User: The target is a cytochrome c from Myxococcota, possibly just one domain of it: MTKPVPWIFLLALSTFACSASTSSRVSTINGLKGDATAGKSVYTSNCASCHGSDAKSGSARESLPSKSASTAYAQIIDGKGSMPSFDNLSDQDIANVWAYVQSLK

The starting binder is an antibody Fv: VH: EVKLVESGGGLVKPGGSLKLSCAASGFTVSKVAMSWVRQSPEKRLEWVAEVKRHKGKKYYPDTVTGRFTISRDNAKNILYLEMSSLRSEDTAMYYCTRDPGEFSSLSVFLYWGQGTLVTVSA VL: DILLTQSPASLSASVGETVTITCRASENIDRDFAWYQQKQGKSPQLLVYNADKLEEGVPSRFSGSGSDTQFSLKINTLQPEDFGTYYCQHDVSHPWTFGGGTKLEIK

Co-folded model of the target and the binder:
């Protein structure tokens, strides 16, 4: 065996954590293709209790399908009012949940 | 009934420090987003700090970043604003504010205290 | 930062008149927009959220409208208690910013 030096360095590099800015993440998410089927479970687990199953009628007092995509991504990442930040969701999860919300139009 | 009462304002020299308090009742400060908003002598309104529910992530505008710190004492149900390196442009009435509630996704300022005056003057 | 420009800066009106105050945003803010009223010597008070939704207890003579970059507050049949200063505010993203205010005076 040789412990591949690339493997060890790859693992060490994966421990670097630099917060991407919200605007940088929004730009990345804008380039992704959302999967509404995958997004439904993300929405149900994280969003539906406040925004409602229709993304319009919930106690959060907002109608989500009409928001612009970039605004929605930024608000998911940073939170808004008492809505918590979901900056721990992956960029793909955010694209997916938005595709699901758009399917509710 | 939601009630917010600010205290700790006063006269301070440039470069000085001051800590404001906001006693909250009728709700739990850790369950909602809370903010400080100030009003200048010219009557301009400026949001200057926010603390989110739960994890307490904090946000500031560039005008105060590095000088102001928002915090809360959950056991006492008090919100704080620590201000350092104060400047004359920090002279304002400082209001403690709360959003519509723990289920809302609005960043609007529904509840306001009476304010506490901070004057920064040589 | 998003700049909100209110107009007019001041306005004189009589009881019973209908007035409209406007607010323009420097970039698209969807409908993430609010109006506040501040009476002399008091804290601001939320009137409208989401551009056109009245907060609980606000009289129906107030109405908000607009989206994207252009917003209005209309006050029908002014009452003596409506005189004061009105502020717009956006809640699309940090930092939350306010307009410069519109002073509504009796005359």
């Amino acid at each position: 065996m040789t412990k591949p030096v690339p493997w060890i360095f790859l693992l060490a590099l994966s421990t670097f954590a630099c917060s991407a800015s919200t605007s940088s993440r929004v730009s990345t998410i804008n380039g992704l293709k959302g999967d509404a089927t995958a997004g439904k479970s993300v929405y149900t687990s994280n969003c539906a209790s406040c925004h409602g199953s229709d993304a319009k009628s919930g106690s959060a007092r907002e109608s989500l399908p009409s928001k612009s995509a970039s605004t929605a991504y930024a608000q998911i990442i940073d939170g808004k009012g008492s809505m918590p930040s979901f900056d721990n969701l992956s960029d793909q999860d955010i694209a997916n949940v938005w595709a699901y919300v758009q399917s509710l139009k | 009934e939601v009630k917010l009462v600010e205290s700790g304002g006063g006269l301070v020299k440039p470069g000085g420090s001051l800590k404001l308090s906001c006693a909250a009742s009728g709700f739990t400060v850790s369950k909602v987003a809370m903010s400080w908003v100030r009003q200048s002598p010219e009557k301009r309104l400026e949001w200057v700090a926010e603390v989110k529910r739960h994890k307490g992530k904090k946000y500031y505008p560039d005008t105060v970043t590095g000088r102001f710190t928002i915090s809360r004492d959950n056991a006492k149900n008090i919100l704080y604003l620590e201000m350092s390196s104060l400047r004359s442009e920090d002279t304002a009435m400082y209001y403690c504010t709360r959003d519509p509630g723990e289920f809302s996704s609005l960043s609007v300022f529904l509840y306001w205290g009476q304010g506490t005056l901070v004057t920064v003057s040589a | 930062d998003i700049l909100l420009t209110q107009s007019p800066a001041s306005l004189s009106a009589s009881v019973g008149e209908t007035v409209t105050i406007t607010c323009r945003a420097s970039e698209n803010i969807d409908r993430d927009f609010a109006w506040y009223q501040q009476k002399q010597g008091k804290s601001p008070q939320l009137l409208v959220y989401n551009a056109d939704k009245l907060e609980e207890g606000v009289p129906s003579r107030f109405s908000g409208s607009g989206s994207d970059t252009q917003f209005s507050l209309k006050i029908n049949t002014l009452q003596p208690e409506d005189f004061g200063t009105y502020y717009c505010q956006h809640d699309v993203s940090h930092p939350w910013t306010f307009g410069g205010g519109t002073k509504l005076e009796i005359k």

Where does it sit?

Reply: It covers the target's S59–S68 and G79–D87 loop stretches, with helical residues such as C50, T71 and Q75 alongside. Numbering runs sequentially along each chain, not by an antibody scheme. All structures and mutation effects here are inferred from computed models, not measured.

User: Does light-chain D32I reduce the binder's affinity for the target?

Reply: Yes, predicted affinity drops sharply. Light-chain D32, in CDR-L1, forms salt bridges with target K67 and K80 and a hydrogen bond with Q75, despite lying near the like-charged E62. Isoleucine can make none of these bonds, which probably explains why the model finds no reliable pose.

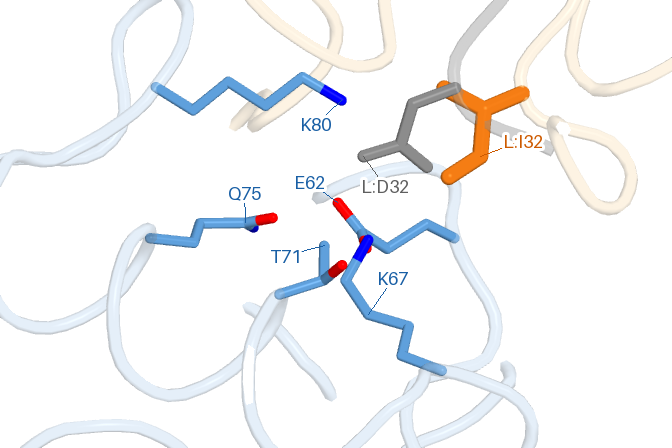
Light-chain D32I, with the old side chain gray, the new one orange, and target E62, K67, T71, Q75 and K80 blue. In every panel, a dashed line is a polar contact in that particular model; the text counts only contacts that most of the models share.

User: Do heavy-chain S107E and light-chain D32G and Y49L make this a better binder?

Reply: No, a much worse one in the prediction. In the parent sequence, heavy-chain S107 hydrogen-bonds to the target's G81 backbone, light-chain Y49 rests against and bonds to target R61, and light-chain D32 pairs with the two lysines. The variant cannot be placed with confidence. Losing the aspartate again is a plausible cause, but this trial cannot separate the mutations.

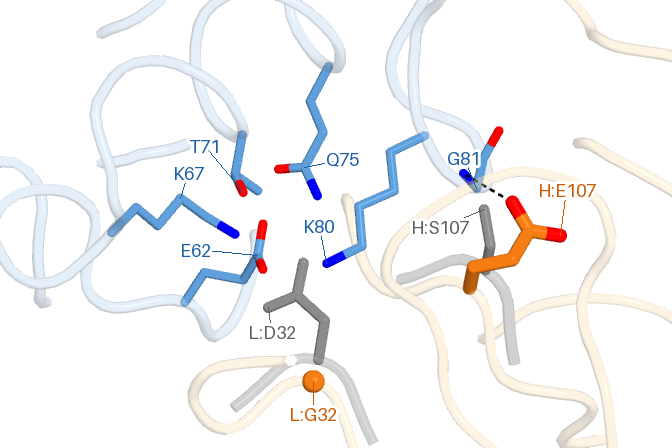
Light-chain D32G and heavy-chain S107E, with target E62, K67, Q75, K80 and G81.

User: Would heavy-chain V32I and G101L with light-chain N50D help or hurt the interaction?

Reply: Hurt, according to the model. Heavy-chain position 32 still only grazes target S82, and position 101 keeps its backbone bond to it. Light-chain position 50 trades a bond to the target's R61 backbone for one to S63, but puts a negative charge against E62. Heavy-chain D99 also loses both hydrogen bonds to target S82. Either effect could contribute.

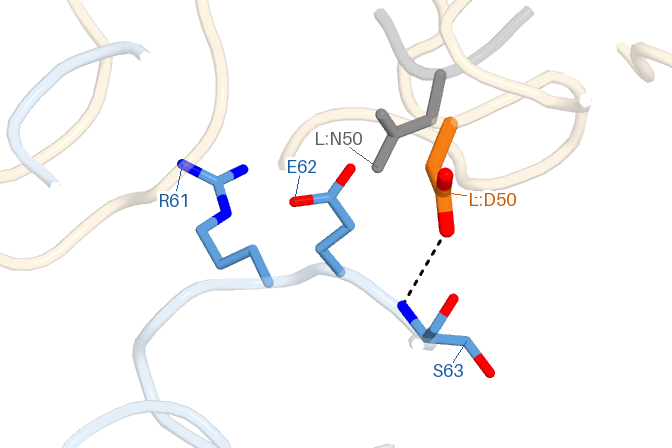
Light-chain N50D, with target R61, E62 and S63.

User: How does light-chain D30Y look for binding?

Reply: Poor; predicted binding deteriorates. The aspartate, in CDR-L1, hydrogen-bonds to target T71 and to both the backbone and side chain of S68. A bulky tyrosine probably cannot reproduce that short-range network, and its pose is uncertain.

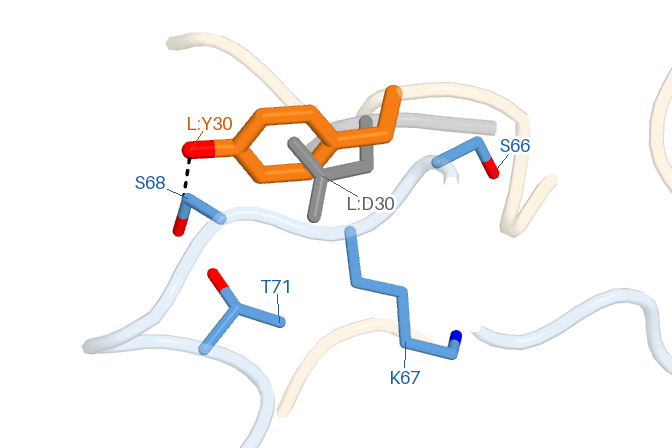
Light-chain D30Y, with target S66, K67, S68 and T71.

User: Does heavy-chain G101P make the binder bind better?

Reply: No, it is predicted to bind worse. This CDR-H3 glycine bonds through its backbone to target S82, whereas proline only brushes R61 and S82. Heavy-chain A33 and D99 lose their S82 bonds too. Proline lacks a backbone NH and stiffens the loop, which may upset the whole cluster.

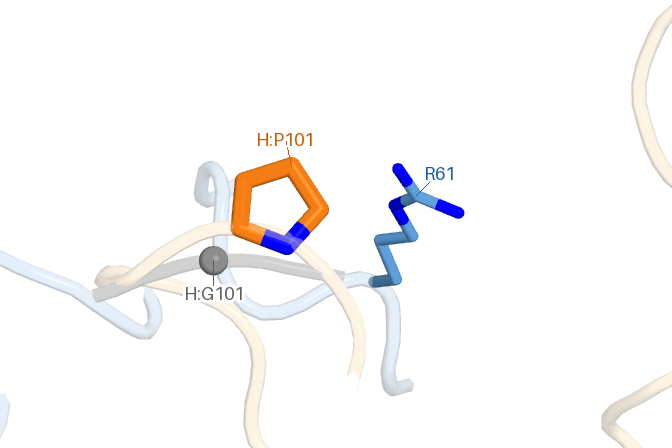
Heavy-chain G101P, with target R61.

User: Should the variant with heavy-chain K57R and light-chain R31D and F33L bind worse than the parent sequence?

Reply: Yes, it is expected to. Heavy-chain R57 preserves the lysine's salt bridge with target D87. Neither light-chain position has a steady contact beforehand, and the new D31 merely skims target K67. Elsewhere, heavy-chain S105 loses its bond to target E62, light-chain D91 ends up near that like charge, and light-chain V92 leaves target T71. The damage looks indirect, with no single mutation identifiable as its source.

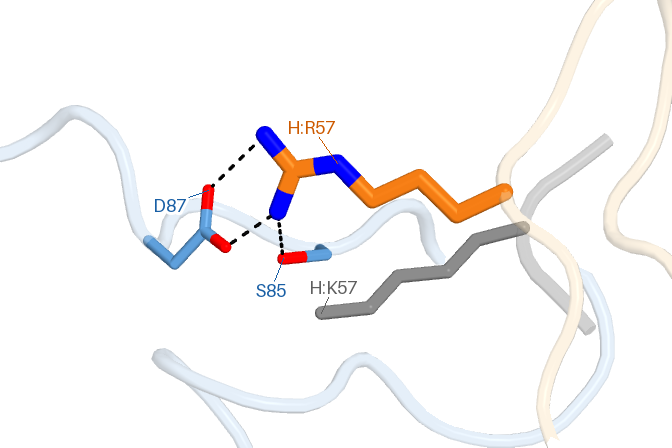
Heavy-chain K57R, with target S85 and D87.

User: Do light-chain D30S, Y49K and N50Y reduce affinity?

Reply: Yes, modelled affinity falls steeply. Together they replace light-chain D30, which bonds to target S68 and T71, and two residues that bond to target R61. No dependable pose emerges. A lysine beside the target's arginine could be repulsive, though its share of the loss is unknown.

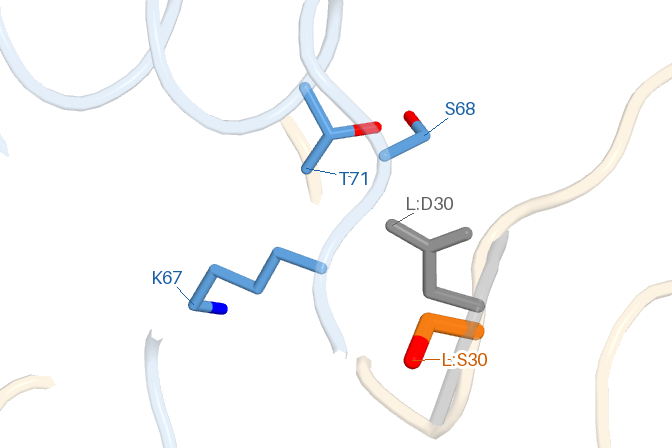
Light-chain D30S, with target K67, S68 and T71.

User: Does light-chain D91N make this a better binder?

Reply: No, the model rates it a worse one. This CDR-L3 aspartate lies against target K80, forming a salt bridge and a backbone hydrogen bond. Asparagine is similar in size but neutral, and the pose becomes uncertain, suggesting that the charge itself matters.

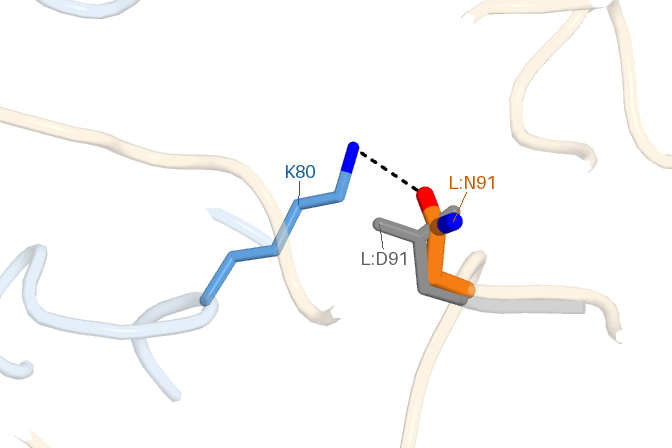
Light-chain D91N, with target K80.

User: Would heavy-chain D99N help or hurt?

Reply: Help, in the prediction, so it joins the parent sequence. The CDR-H3 aspartate touches target G81 and S82, bonding to both the backbone and side chain of S82. Asparagine keeps the G81 contact and the side-chain bond. Heavy-chain S104 meanwhile swaps a bond to the target's M83 backbone for one to the A60 backbone. The contacts don't clearly explain the gain, but a neutral amide may be easier to bury against these uncharged residues.

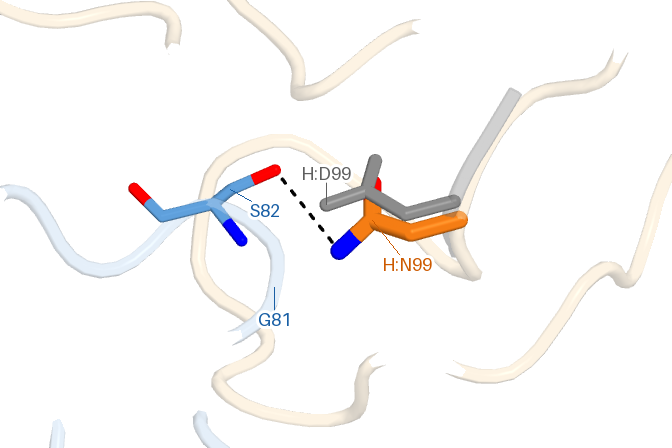
Heavy-chain D99N, with target G81 and S82.

User: How does heavy-chain S104G look for binding?

Reply: Very poor; computed binding deteriorates greatly. The serine bonds to the target's A60 backbone and pairs backbone to backbone with S82. Glycine removes the hydroxyl and probably loosens CDR-H3, and the model no longer settles on a pose.

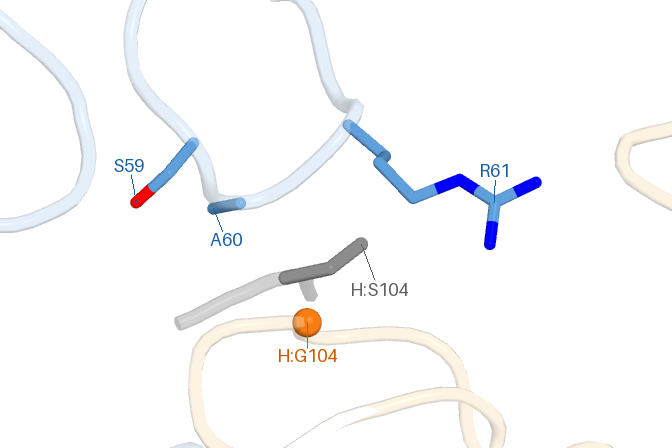
Heavy-chain S104G, with target S59, A60 and R61.

User: Does heavy-chain L106I make it bind better?

Reply: No, predicted binding goes down. Leucine nestles against target R61 and E62, while isoleucine keeps only E62. Heavy-chain R53 gains a bond to the target's S82 backbone, but heavy-chain N99 loses its S82 bond and A33 its contact with target G81. Branching closer to the backbone seems to fit this spot less well.

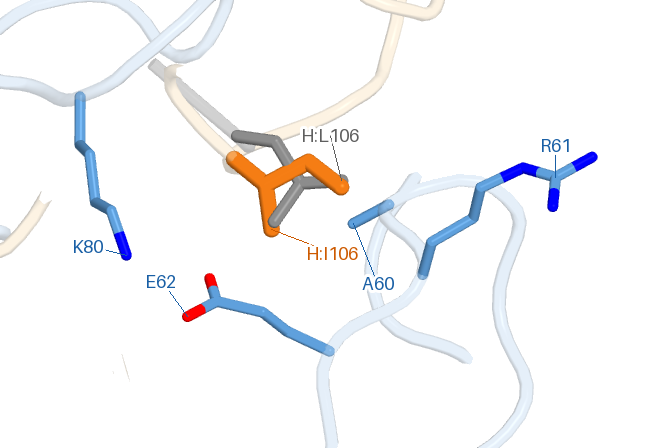
Heavy-chain L106I, with target A60, R61, E62 and K80.

User: Should the heavy-chain K55R variant bind worse than the parent sequence?

Reply: No, it is expected to bind better, and it becomes the parent sequence. The CDR-H2 lysine hardly reaches target D87 and N88, whereas arginine forms a salt bridge with D87, probably helped by its broad guanidinium group. Heavy-chain S104 also settles against target A60. The gain comes despite heavy-chain K52 and Y59 losing bonds to the target's G81 and D78 backbones.

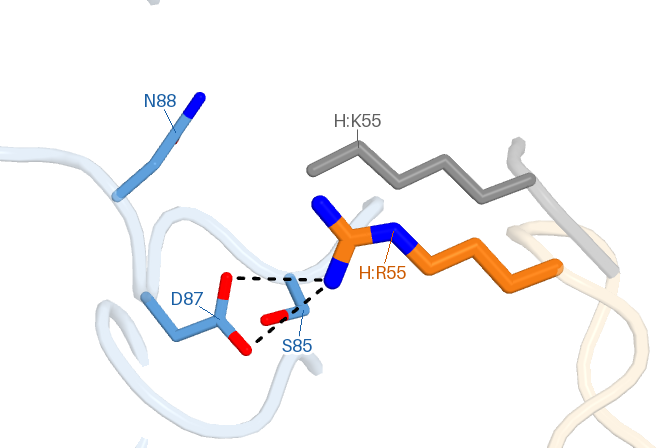
Heavy-chain K55R, with target S85, D87 and N88.

User: Do heavy-chain K57R, F103D and S107A reduce affinity?

Reply: No, predicted affinity increases, and all three are carried forward. Heavy-chain K57 has no steady contact in this parent sequence, and arginine only grazes target D87. The aspartate retains the phenylalanine's contact with target C50 while also touching and hydrogen-bonding to S59. The alanine gives up the serine's bond to the target's G81 backbone and rests against K80. The new polar and packing contacts may both help, but neither is tested alone.

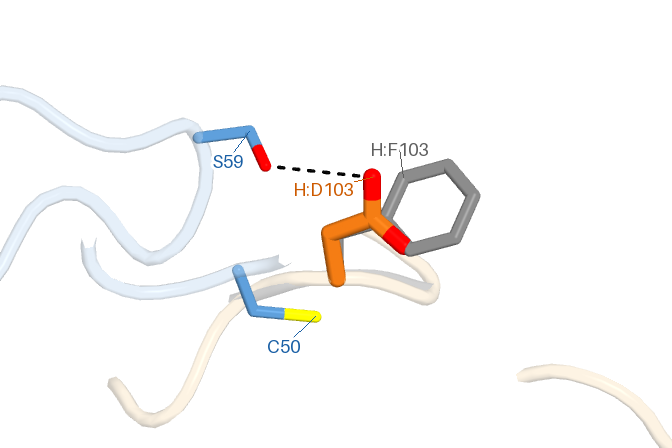
Heavy-chain F103D, with target C50 and S59.

User: Does heavy-chain S105R make this a better binder?

Reply: No, a far worse one by prediction. The serine pairs with the target's A60 backbone, hydrogen-bonds to E62 and touches M83. Arginine might seem a natural partner for E62, but it makes no steady contact and the binder shifts position. Light-chain D30 gains a salt bridge with target K67, while heavy-chain A33 loses its hold on target G81 and S82. There is probably too little room for arginine.

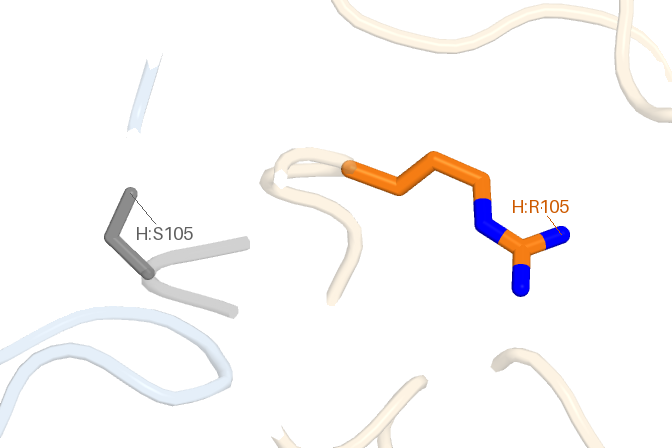
Heavy-chain S105R, with the old binder laid onto the new pose and no target residue close enough to draw.

User: Would heavy-chain L106W help or hurt?

Reply: Hurt badly, the model suggests. Tryptophan still touches target E62, reaches K80 and bonds to the R61 backbone, but loses leucine's packing against R61. CDR-H2 contacts also rearrange: some appear, while heavy-chain H54 lets go of target P84 and S85. Since isoleucine also loses the R61 packing, leucine's particular shape seems to matter.

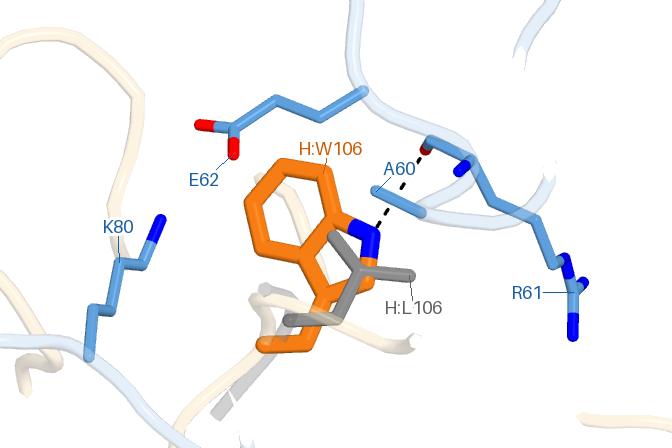
Heavy-chain L106W, with target A60, R61, E62 and K80.

User: How do heavy-chain R55G and light-chain N50D and E55S look for binding?

Reply: Very poor; predicted binding falls a long way. Heavy-chain R55 loses its salt bridge with target D87, and light-chain E55 loses its own with target R61. Light-chain N50, which in this parent sequence touches target E62 and bonds to the S63 backbone, has no lasting contact as aspartate. New backbone bonds from CDR-H3 to target S82 apparently cannot compensate for the combined losses.

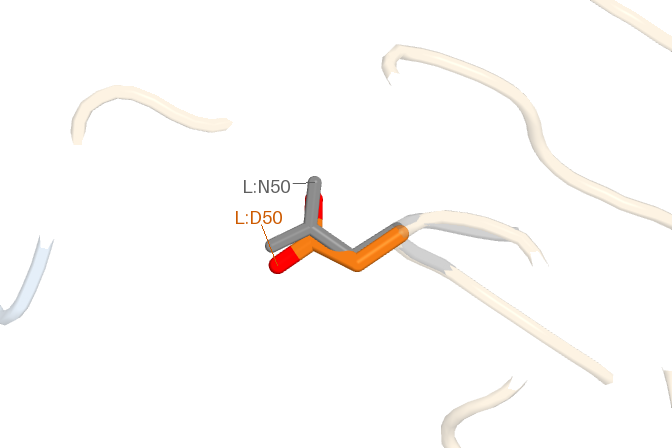
Light-chain N50D, with the old binder laid onto the new pose and no target residue close enough to draw.

User: Does heavy-chain A107L make it bind better?

Reply: No, modelled binding is weaker. Alanine sits against target K80, yet the larger leucine makes only glancing contact with K80 and G81. Heavy-chain P100 and light-chain V92 also lose contact with target R61 and T71, respectively. The added bulk probably nudges its neighbours out of place.

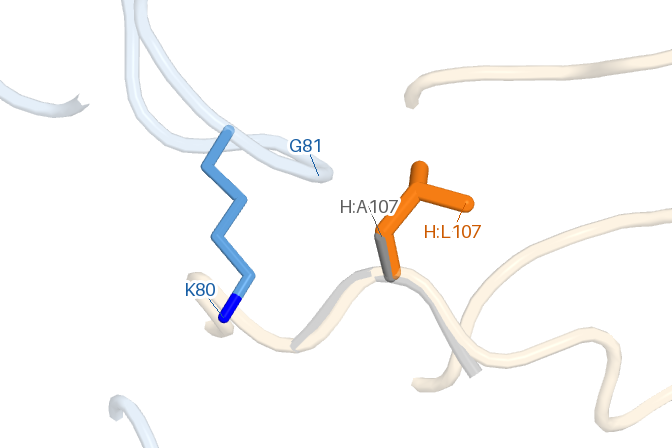
Heavy-chain A107L, with target K80 and G81.

User: Should the heavy-chain S105F variant bind worse than the parent sequence?

Reply: Yes, much worse in the prediction. Phenylalanine touches target C50, H51, A60, S82 and M83, but gives up serine's hydrogen bonds to A60 and E62. Heavy-chain A33, K52 and H54 also lose bonds to target S82, G79 and S85, respectively. As with arginine, a large side chain seems to disturb the fit, even though this one makes broad contact.

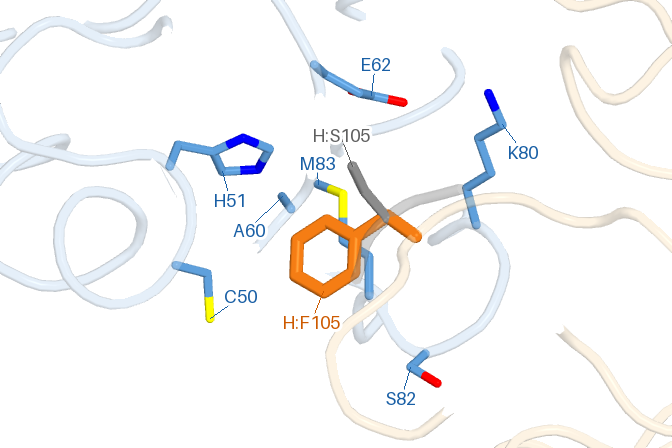
Heavy-chain S105F, with target C50, H51, A60, E62, S82 and M83.

User: Which design comes out best overall?

Reply: The one carrying heavy-chain D99N, K55R, K57R, F103D and S107A, with the light chain unchanged. It is predicted to bind far better than the start, with a confidently modelled interface: VH: EVKLVESGGGLVKPGGSLKLSCAASGFTVSKVAMSWVRQSPEKRLEWVAEVKRHRGRKYYPDTVTGRFTISRDNAKNILYLEMSSLRSEDTAMYYCTRNPGEDSSLAVFLYWGQGTLVTVSA VL: DILLTQSPASLSASVGETVTITCRASENIDRDFAWYQQKQGKSPQLLVYNADKLEEGVPSRFSGSGSDTQFSLKINTLQPEDFGTYYCQHDVSHPWTFGGGTKLEIK

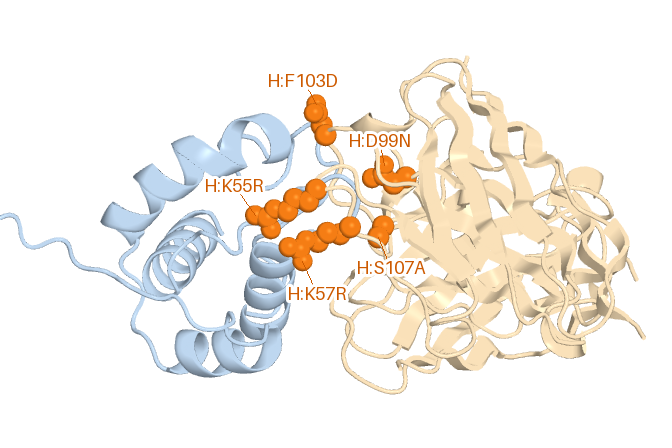
The final complex, with the target pale blue, the binder pale orange and side chains that differ from the start as orange spheres.

User: What does this target want from a binder?

Reply: The predictions favor acidic light-chain residues facing the target's lysines: D32 for K67 and K80, and D91 for K80. Light-chain D30 supplies hydrogen bonds to target S68 and T71. Light-chain Y49 and E55 hold target R61, with neutral light-chain N50 beside target E62, though these three are tested only in combinations.

On the heavy chain, they favor a closely fitting CDR-H3: neutral N99 and G101 at target S82, small polar S104 and S105 bonding to the target's backbone, and L106 against target R61 and E62. Heavy-chain D103 and A107 belong to a favorable combination, without individual proof. In CDR-H2, R55 is preferred over lysine for reaching target D87.

They argue against removing the light-chain acids, putting proline at heavy-chain 101 or glycine at 104, reshaping the leucine at 106, and adding bulk at 105 or 107. Extra contact tends not to pay when it displaces the surrounding hydrogen bonds.